# Interface mutations in a minibinder against ribosomal protein bL9

The target is large ribosomal subunit protein bL9 from Candidatus Kaiserbacteria.

Target sequence: MQVILLRDVTGIGQKGSVKNVSDGHALNYLIPNRLVEMATPEKIKEYEKQKADDAAAAAQKEKEWTELAKHIDGKKIEMKANAGKQGHLYEKISGGHIATAIREQLKITIPPDAVAPKMSIKEIGEWPVEIKLGIHKATIIVTVKS

Starting sequence of the 70-residue minibinder: SPPTPKELAKDIAESFKEQGQIEKKNEKAFLEEARDAFKHMGFSEEEIKEGLKEAKEIFKKALKEVEENQ

A model of the two together, with the target as the first chain:
């Protein structure tokens, strides 16, 4: 019988695919465990539409991030911090602080992983910071002043 | 009536065959699917142990048939 996978099933297929399985396998295990559902022509059409809609939404989001990356690349932000004798910061500026400053000063929405968690600034000066936007990247110039 | 472990293992093997997944690398996945199905049916641990031996032989036979047709 034809079934639509509600979960990945190793050796059978991926979530959302339509597969042909034996009746005994489906009726005795897969359907009762909510791993699949019976594939009617109506259900197949609904799942194909859902997949097309999801793909279109993903493509639109990537297009939006491509445009955002082009718009903000090379933009500058400023951050104030206390520094010692040779310009070393008393408290380092974390990736999280940089991301917050980017959102506030450039008035944009960026993903939570846009600035690497390991990123930090420990000295005054101008620092190029990579911003990850899906598969695209932009560089923001962070000026740290005392 | 509910299937025996052997009958259920044959049904699972037929599903793998439909997907072109009767390959040596997939034996572990097939046995895990069979084990999960046997537990769902409420078979005893002893029935599962014996059923998995039968499932392994069913898969090996299916592998041999696929290899002979290549």
């Amino acid at each position: 019988m034809q079934v639509i996978l509600l979960r990945d099933v190793t050796g059978i297929g991926q979530k959302g695919s339509v597969k042909n399985v034996s009746d005994g396998h489906a009726l005795n295990y897969l359907i009762p465990n909510r791993l699949v559902e019976m594939a009617t022509p109506e259900k197949i059409k609904e799942y194909e539409k859902q997949k097309a809609d999801d793909a279109a939404a993903a493509a639109q989001k990537e297009k939006e991030w491509t445009e955002l990356a082009k718009h903000i690349d090379g933009k500058k932000i400023e951050m104030k911090a206390n520094a010692g004798k040779q310009g070393h910061l008393y408290e380092k500026i974390s990736g999280g602080h940089i991301a917050t400053a980017i959102r506030e000063q450039l008035k944009i929405t960026i993903p939570p992983d846009a600035v690497a968690p390991k990123m930090s600034i420990k000295e005054i000066g101008e620092w190029p910071v990579e911003i990850k936007l899906g598969i695209h990247k932009a560089t923001i110039i962070v000026t740290v002043k005392s | 009536s509910p299937p025996t472990p052997k009958e259920l293992a044959k049904d699972i093997a037929e599903s793998f065959k439909e997907q072109g997944q009767i390959e040596k690398k997939n034996e572990k996945a097939f046995l895990e699917e069979a084990r999960d199905a046997f537990k769902h049916m409420g078979f005893s641990e002893e029935e599962i142990k014996e059923g998995l031996k039968e499932a392994k032989e069913i898969f090996k036979k299916a592998l041999k048939e696929v290899e002979e047709n290549q």

All structures and effects on binding described here come from computation rather than experiment.

## The first helix and its surroundings

The first mutant introduces F16D, Q21K and A29S into the starting binder, the initial baseline, and is predicted to bind far more weakly. In the baseline, binder F16 in helix 1 covers target G11 and I12, binder loop residue Q21 meets target G11, and binder A29 in helix 2 rests against target T10. The mutant cannot be placed reliably. Aspartate may be a poor cover for this target loop, though the three effects cannot be separated.

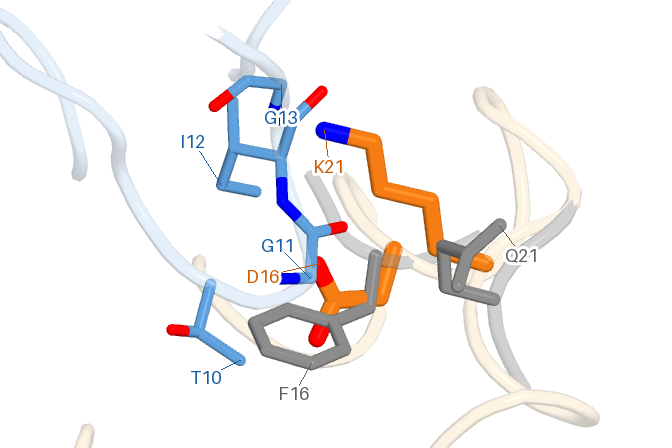
F16D and Q21K overlaid on the baseline pose near target T10 to G13, with old side chains gray, new ones orange and target residues blue. Dashes in these pictures mark polar contacts in a single prediction; the discussion ignores those that don't recur across predictions.

Combining I12P, S15T and A29L is expected to reduce affinity sharply. Binder I12 normally leans on target H25, while binder S15 fits against target V21 and H25 and hydrogen-bonds to target S22 and H25. No dependable binding mode emerges. Proline may disrupt helix 1, and the larger threonine and leucine may crowd their sites.

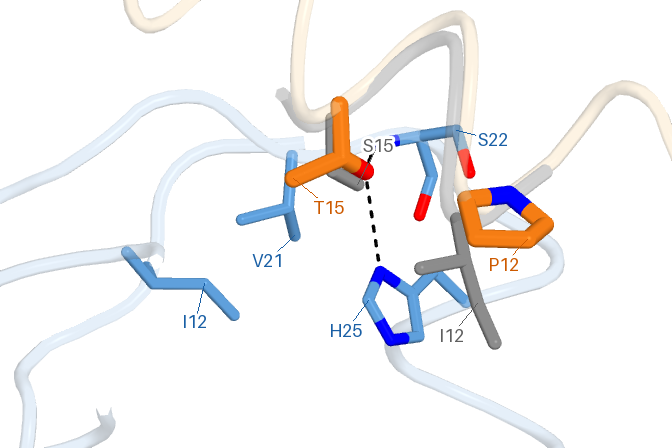
S15T and I12P beside target I12, V21, S22 and H25.

With S15D, F16I and A29N, the design is expected to be a much weaker binder. These mutations put a charge at the serine's hydrogen-bonding site and alter the nonpolar surface facing target T10 to I12. The resulting geometry is too uncertain to show which matters most.

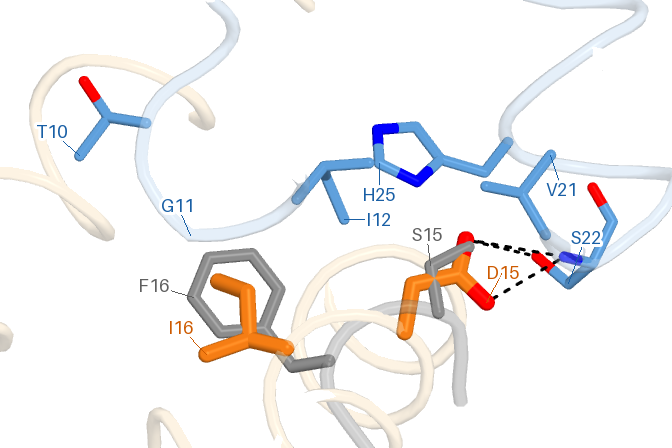
S15D and F16I with target T10 to I12, V21, S22 and H25.

D11K alone is predicted to diminish binding severely. Binder D11, in helix 1, lies against target G24 and H25 and shares a backbone hydrogen bond with target S22. The lysine mutant has no well-defined placement. Because the start of a helix generally favors negative charge, aspartate may suit the area around target G24 better.

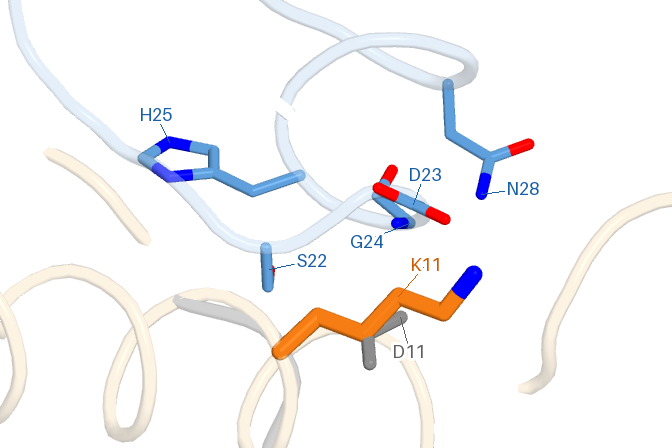
D11K superimposed on the baseline pose, near target S22 to H25 and N28.

## Where both helices meet the target

In binder helix 2, H40N is predicted to leave binding about the same. The histidine contacts target Y29 and N33 and hydrogen-bonds to the latter. Asparagine keeps that bond and the tyrosine contact, losing only the packing against target N33, so the imidazole ring appears dispensable. The baseline retains histidine.

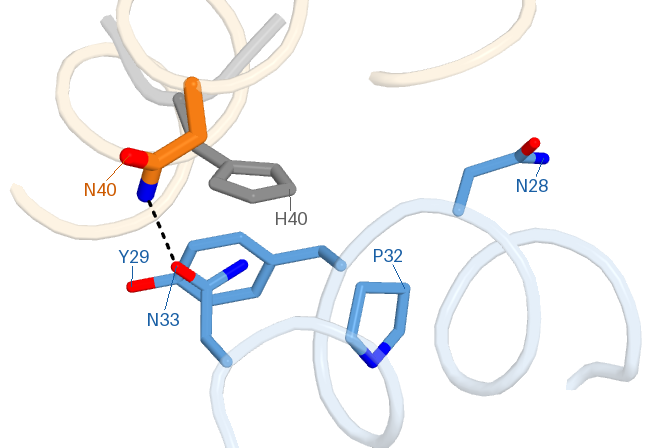
H40N among target N28, Y29, P32 and N33.

The D11M mutant is expected to be a far weaker binder. The aspartate's contacts with target S22, G24 and H25 give way to an unresolved arrangement. Since neutral methionine fares poorly as lysine does, charge reversal alone is an unlikely explanation; the site may need a short, acidic side chain.

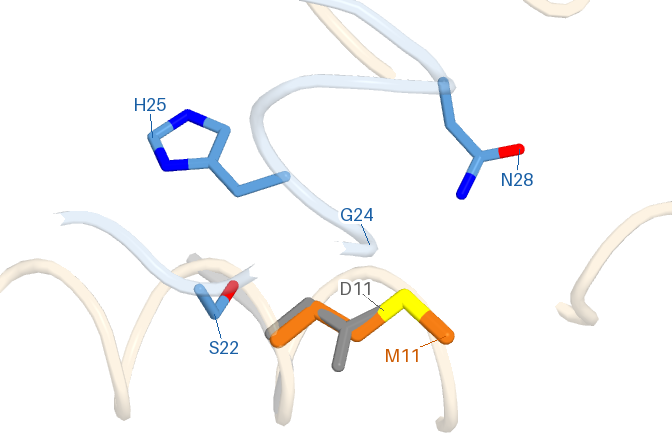
D11M next to target S22, G24, H25 and N28.

Together, Q19T, E33N and A37W are expected to reduce affinity greatly. Binder Q19 lies along target I12 and K19 and hydrogen-bonds to the backbone of target N20. In helix 2, binder E33 hydrogen-bonds to target H25 and joins binder A37 against target Y29. The shorter polar residues may fall short of their partners and tryptophan may clash, but no trustworthy complex is available to confirm this.

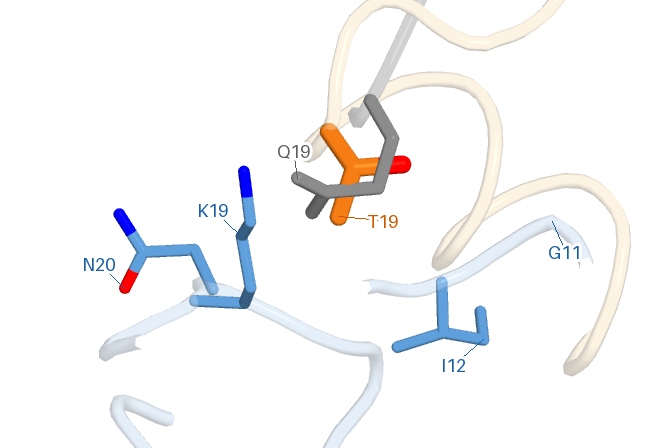
Q19T with target G11, I12, K19 and N20.

A mutant carrying E14V, Q19Y and H40G is predicted to bind much more weakly. Binder E14 ordinarily touches target S22, while binder Q19 and H40 bond to target N20 and N33, respectively. The new contacts cannot be assigned. Removing the glutamine amide is one plausible cost, and placing valine and glycine in helices is another.

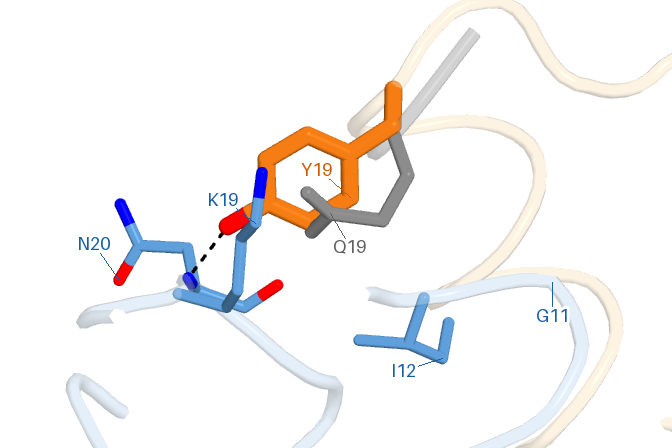
Q19Y near target G11, I12, K19 and N20.

M41R is predicted to diminish binding. Methionine in binder helix 2 sits against target N28, whereas arginine only grazes it. The lost packing probably explains the decline, as a charged side chain tends to favor solvent.

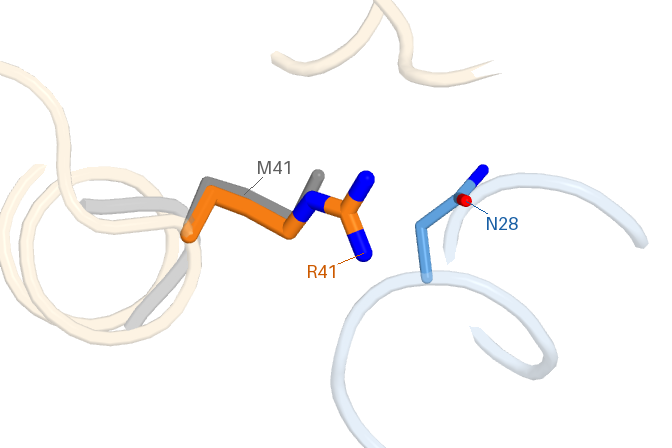
M41R beside target N28.

The combination of I12V, E14K and A37S is expected to give a much weaker binder. The original residues contact target H25, S22 and Y29, respectively, and the mutant finds no convincing fit. Reduced nonpolar bulk, a reversed charge and a new hydroxyl beside the tyrosine could each contribute.

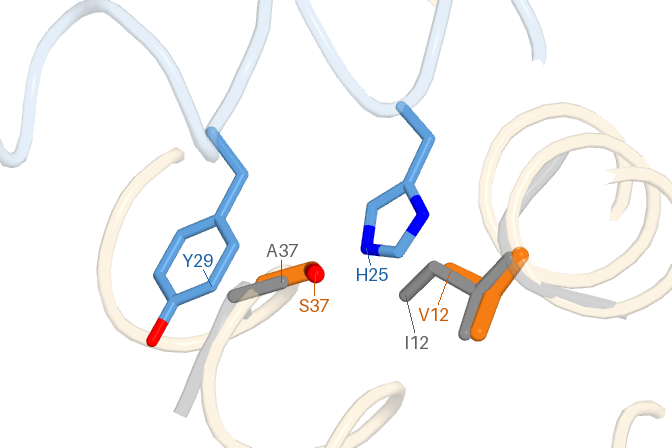
I12V and A37S with target H25 and Y29.

L8K, S15A and D36E are jointly predicted to diminish binding greatly. In the baseline, binder L8 only brushes target G24 and N28, and binder D36 rests against target Y29. Alanine lacks the hydroxyl that binder S15 offers to target S22 and H25. That loss is a reasonable suspect, although it is not isolated and the mutant's position is uncertain.

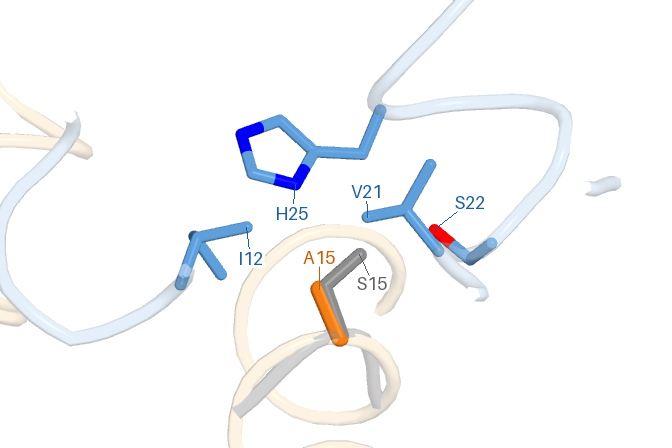
S15A overlaid on the baseline pose, with target I12, V21, S22 and H25.

## The second helix and the connecting loop

E33D is expected to reduce affinity. Glutamate hydrogen-bonds to target H25 and lies against target H25 and Y29, while aspartate loses these interactions and makes only marginal contact with target T10. With the charge conserved, side-chain reach appears to be the deciding property.

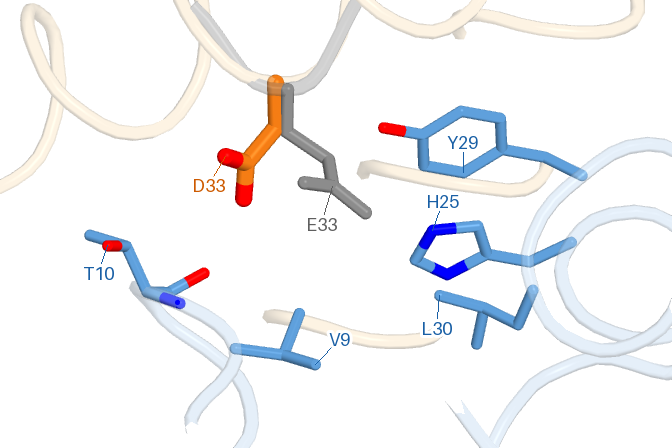
E33D among target V9, T10, H25, Y29 and L30.

H40A is predicted to boost binding. Alanine keeps the contact with target Y29 but gives up both the packing and the hydrogen bond with target N33, so contacts alone do not explain the gain. Alanine may stabilize helix 2 better than histidine, asparagine or glycine, and it avoids the cost of stripping water from a polar group. This mutant becomes the baseline.

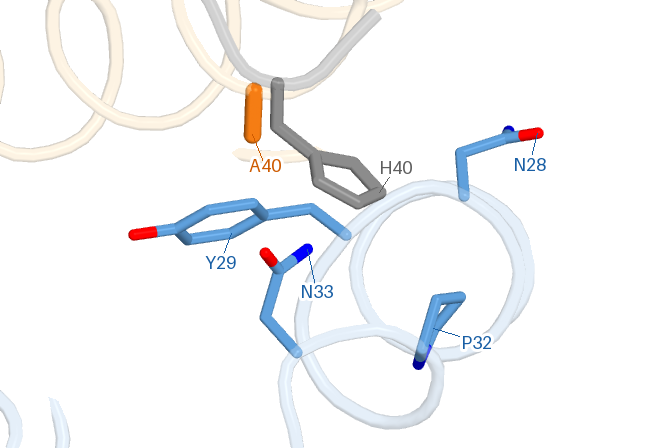
H40A among target N28, Y29, P32 and N33.

Adding P2K, Q21N and E46K to the H40A baseline is expected to enhance affinity. Binder Q21 only skims target G11 in that baseline, whereas the shorter asparagine hydrogen-bonds to the glycine's backbone. Binder positions 2, in a loop, and 46, in helix 3, make no persistent target contact before or after. The new bond is a plausible cause, but indirect effects of the lysines cannot be excluded. All three mutations join H40A in the baseline.

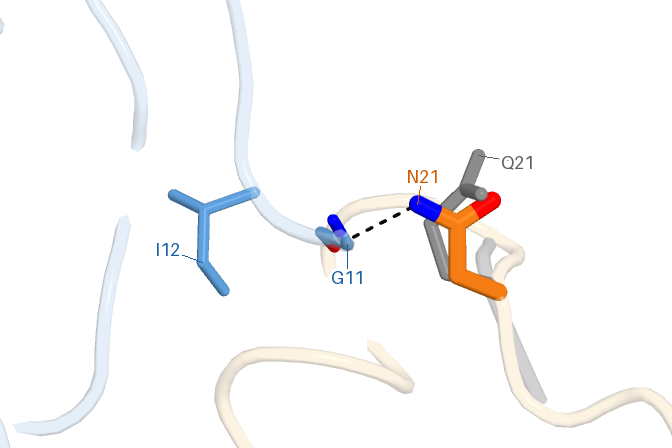
Q21N beside target G11 and I12.

## Around target H25 and the T10 to I12 loop

Relative to this baseline, the mutant with I12L, Q19Y and E33V is predicted to bind far more weakly. It changes binder I12 and E33, which both touch target H25, and removes the amide that bonds to target N20. Its bound orientation is unresolved, but valine cannot reproduce the glutamate's side-chain hydrogen bond.

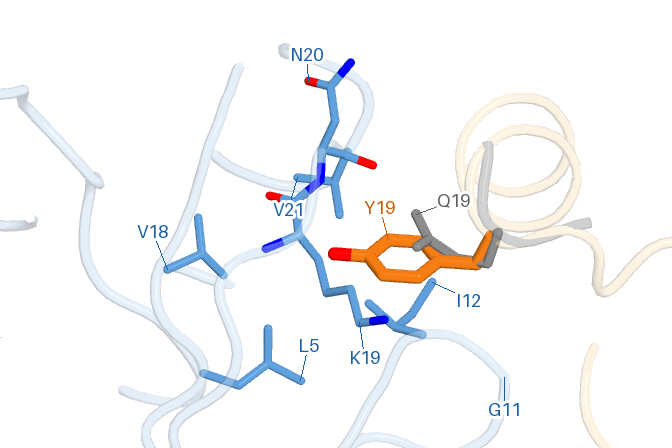
Q19Y superimposed on the baseline pose, near target G11, I12 and V18 to V21.

I12Y, S15V and A37S are expected to reduce affinity steeply. The baseline residues form much of the surface facing target V21, H25 and Y29, and no reliable complex is obtained once they change. Valine lacks the serine hydroxyl, and tyrosine may be too bulky beside target H25.

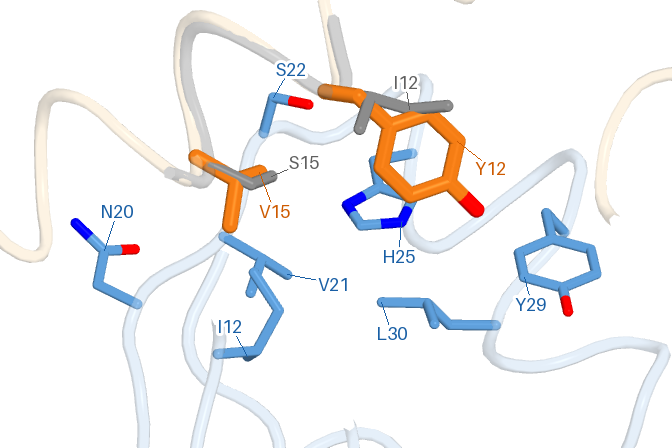
S15V and I12Y overlaid on the baseline pose, near target V21, S22, H25 and Y29.

Introducing D11N, Q19E and E33D is predicted to diminish binding drastically. Although each change is conservative, the original residues all form hydrogen bonds, with target S22, N20 and H25, respectively. The mutant's contacts remain uncertain. E33D is already unfavorable alone in the starting design, and losing the charge at binder position 11 and the amide donor at position 19 may compound it.

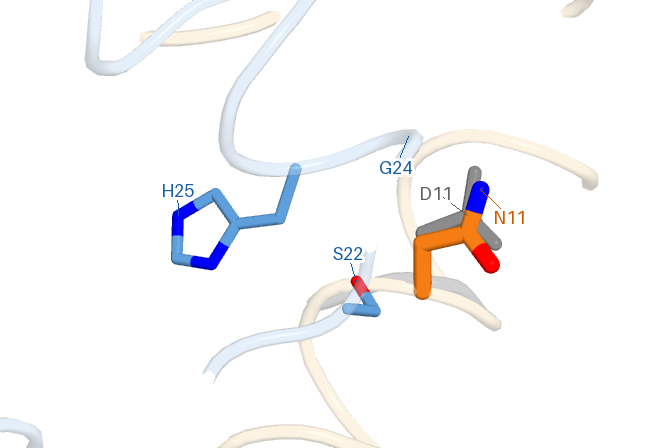
D11N laid onto the baseline pose, with target S22, G24 and H25.

With E14R, F16R and E33N, the design is expected to be a far weaker binder. Arginines replace the glutamate beside target S22 and the aromatic ring over target G11 and I12, while asparagine shortens the reach toward target H25. Both charge and shape may matter, but the mutant cannot be positioned well enough to tell.

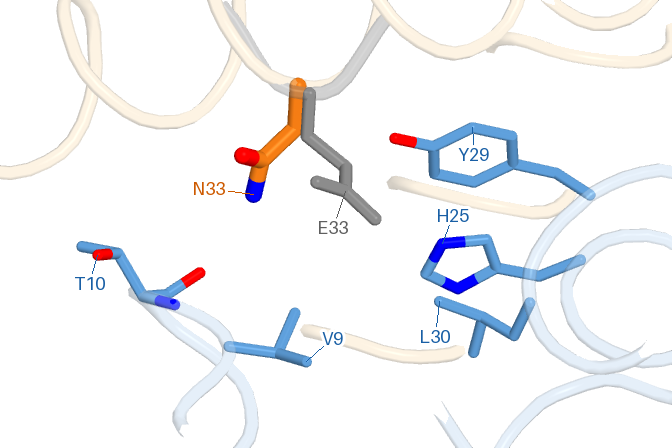
E33N superimposed on the baseline pose, among target V9, T10, H25, Y29 and L30.

The mutant bearing I12M, S15D and F16Y is predicted to bind much more weakly. Methionine still contacts target H25, and aspartate preserves the serine's hydrogen bonds while adding packing against target I12 and S22. Tyrosine leaves target I12 to lie against target T10 and G11, bonding to the threonine's backbone. Binder Q19 gains a hydrogen bond to target K19, and binder N21 gains packing against target G11. However, binder D11 now merely rests against target S22, losing its backbone hydrogen bond and its contacts with target G24 and H25. These losses, or the cost of burying a charge at binder position 15, may outweigh the additions.

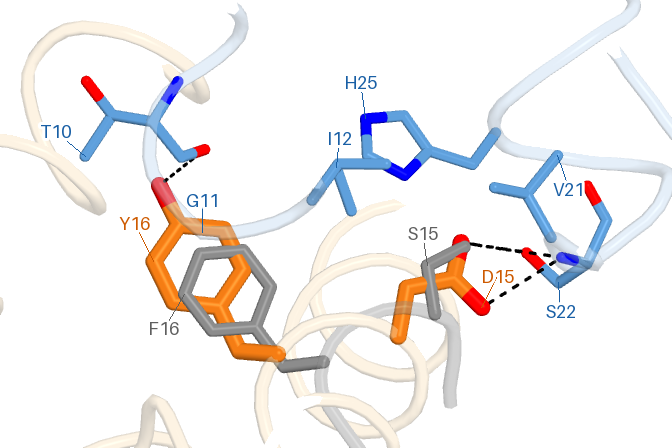
S15D and F16Y with target T10 to I12, V21, S22 and H25.

## The interface as a whole

The best design carries P2K, Q21N, H40A and E46K and is predicted to bind far more tightly than the starting binder. Its confidently modelled interface also includes a hydrogen bond from the unchanged binder E18 to target N20.

Final sequence: SKPTPKELAKDIAESFKEQGNIEKKNEKAFLEEARDAFKAMGFSEKEIKEGLKEAKEIFKKALKEVEENQ

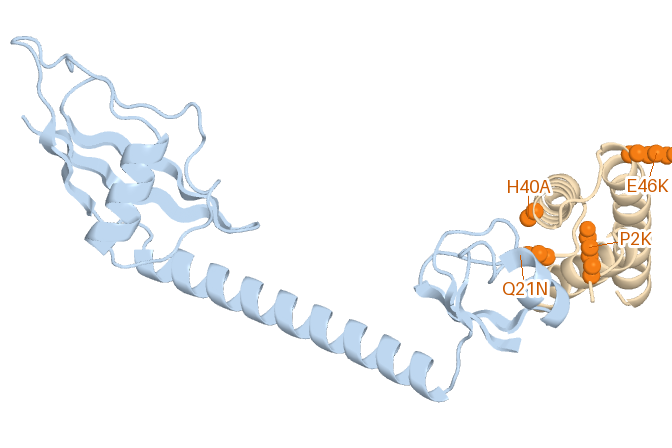
The final complex, with the target pale blue, the binder pale orange and the side chains changed by P2K, Q21N, H40A and E46K as orange spheres.

The predictions favor a binder that surrounds target H25 and the nearby S22, N28 and Y29 with closely matched side chains. Single mutations give the clearest guidance for the binder: a short, acidic D11, the full reach of E33, a nonpolar M41 and a small, helix-forming A40. Combined mutations suggest, less securely, keeping the binder's small S15 hydroxyl, its hydrophobic I12 and F16, its compact A29 and A37, and the Q19 and N21 amides that engage the target backbone.

The predictions disfavor lysine or methionine at binder position 11, a shortened acid at 33 and arginine at 41, as well as changing several central contacts at once. Additional contacts alone are a poor guide, since predicted affinity can rise when a peripheral hydrogen bond disappears and fall when new bonds accompany a disturbed central fit.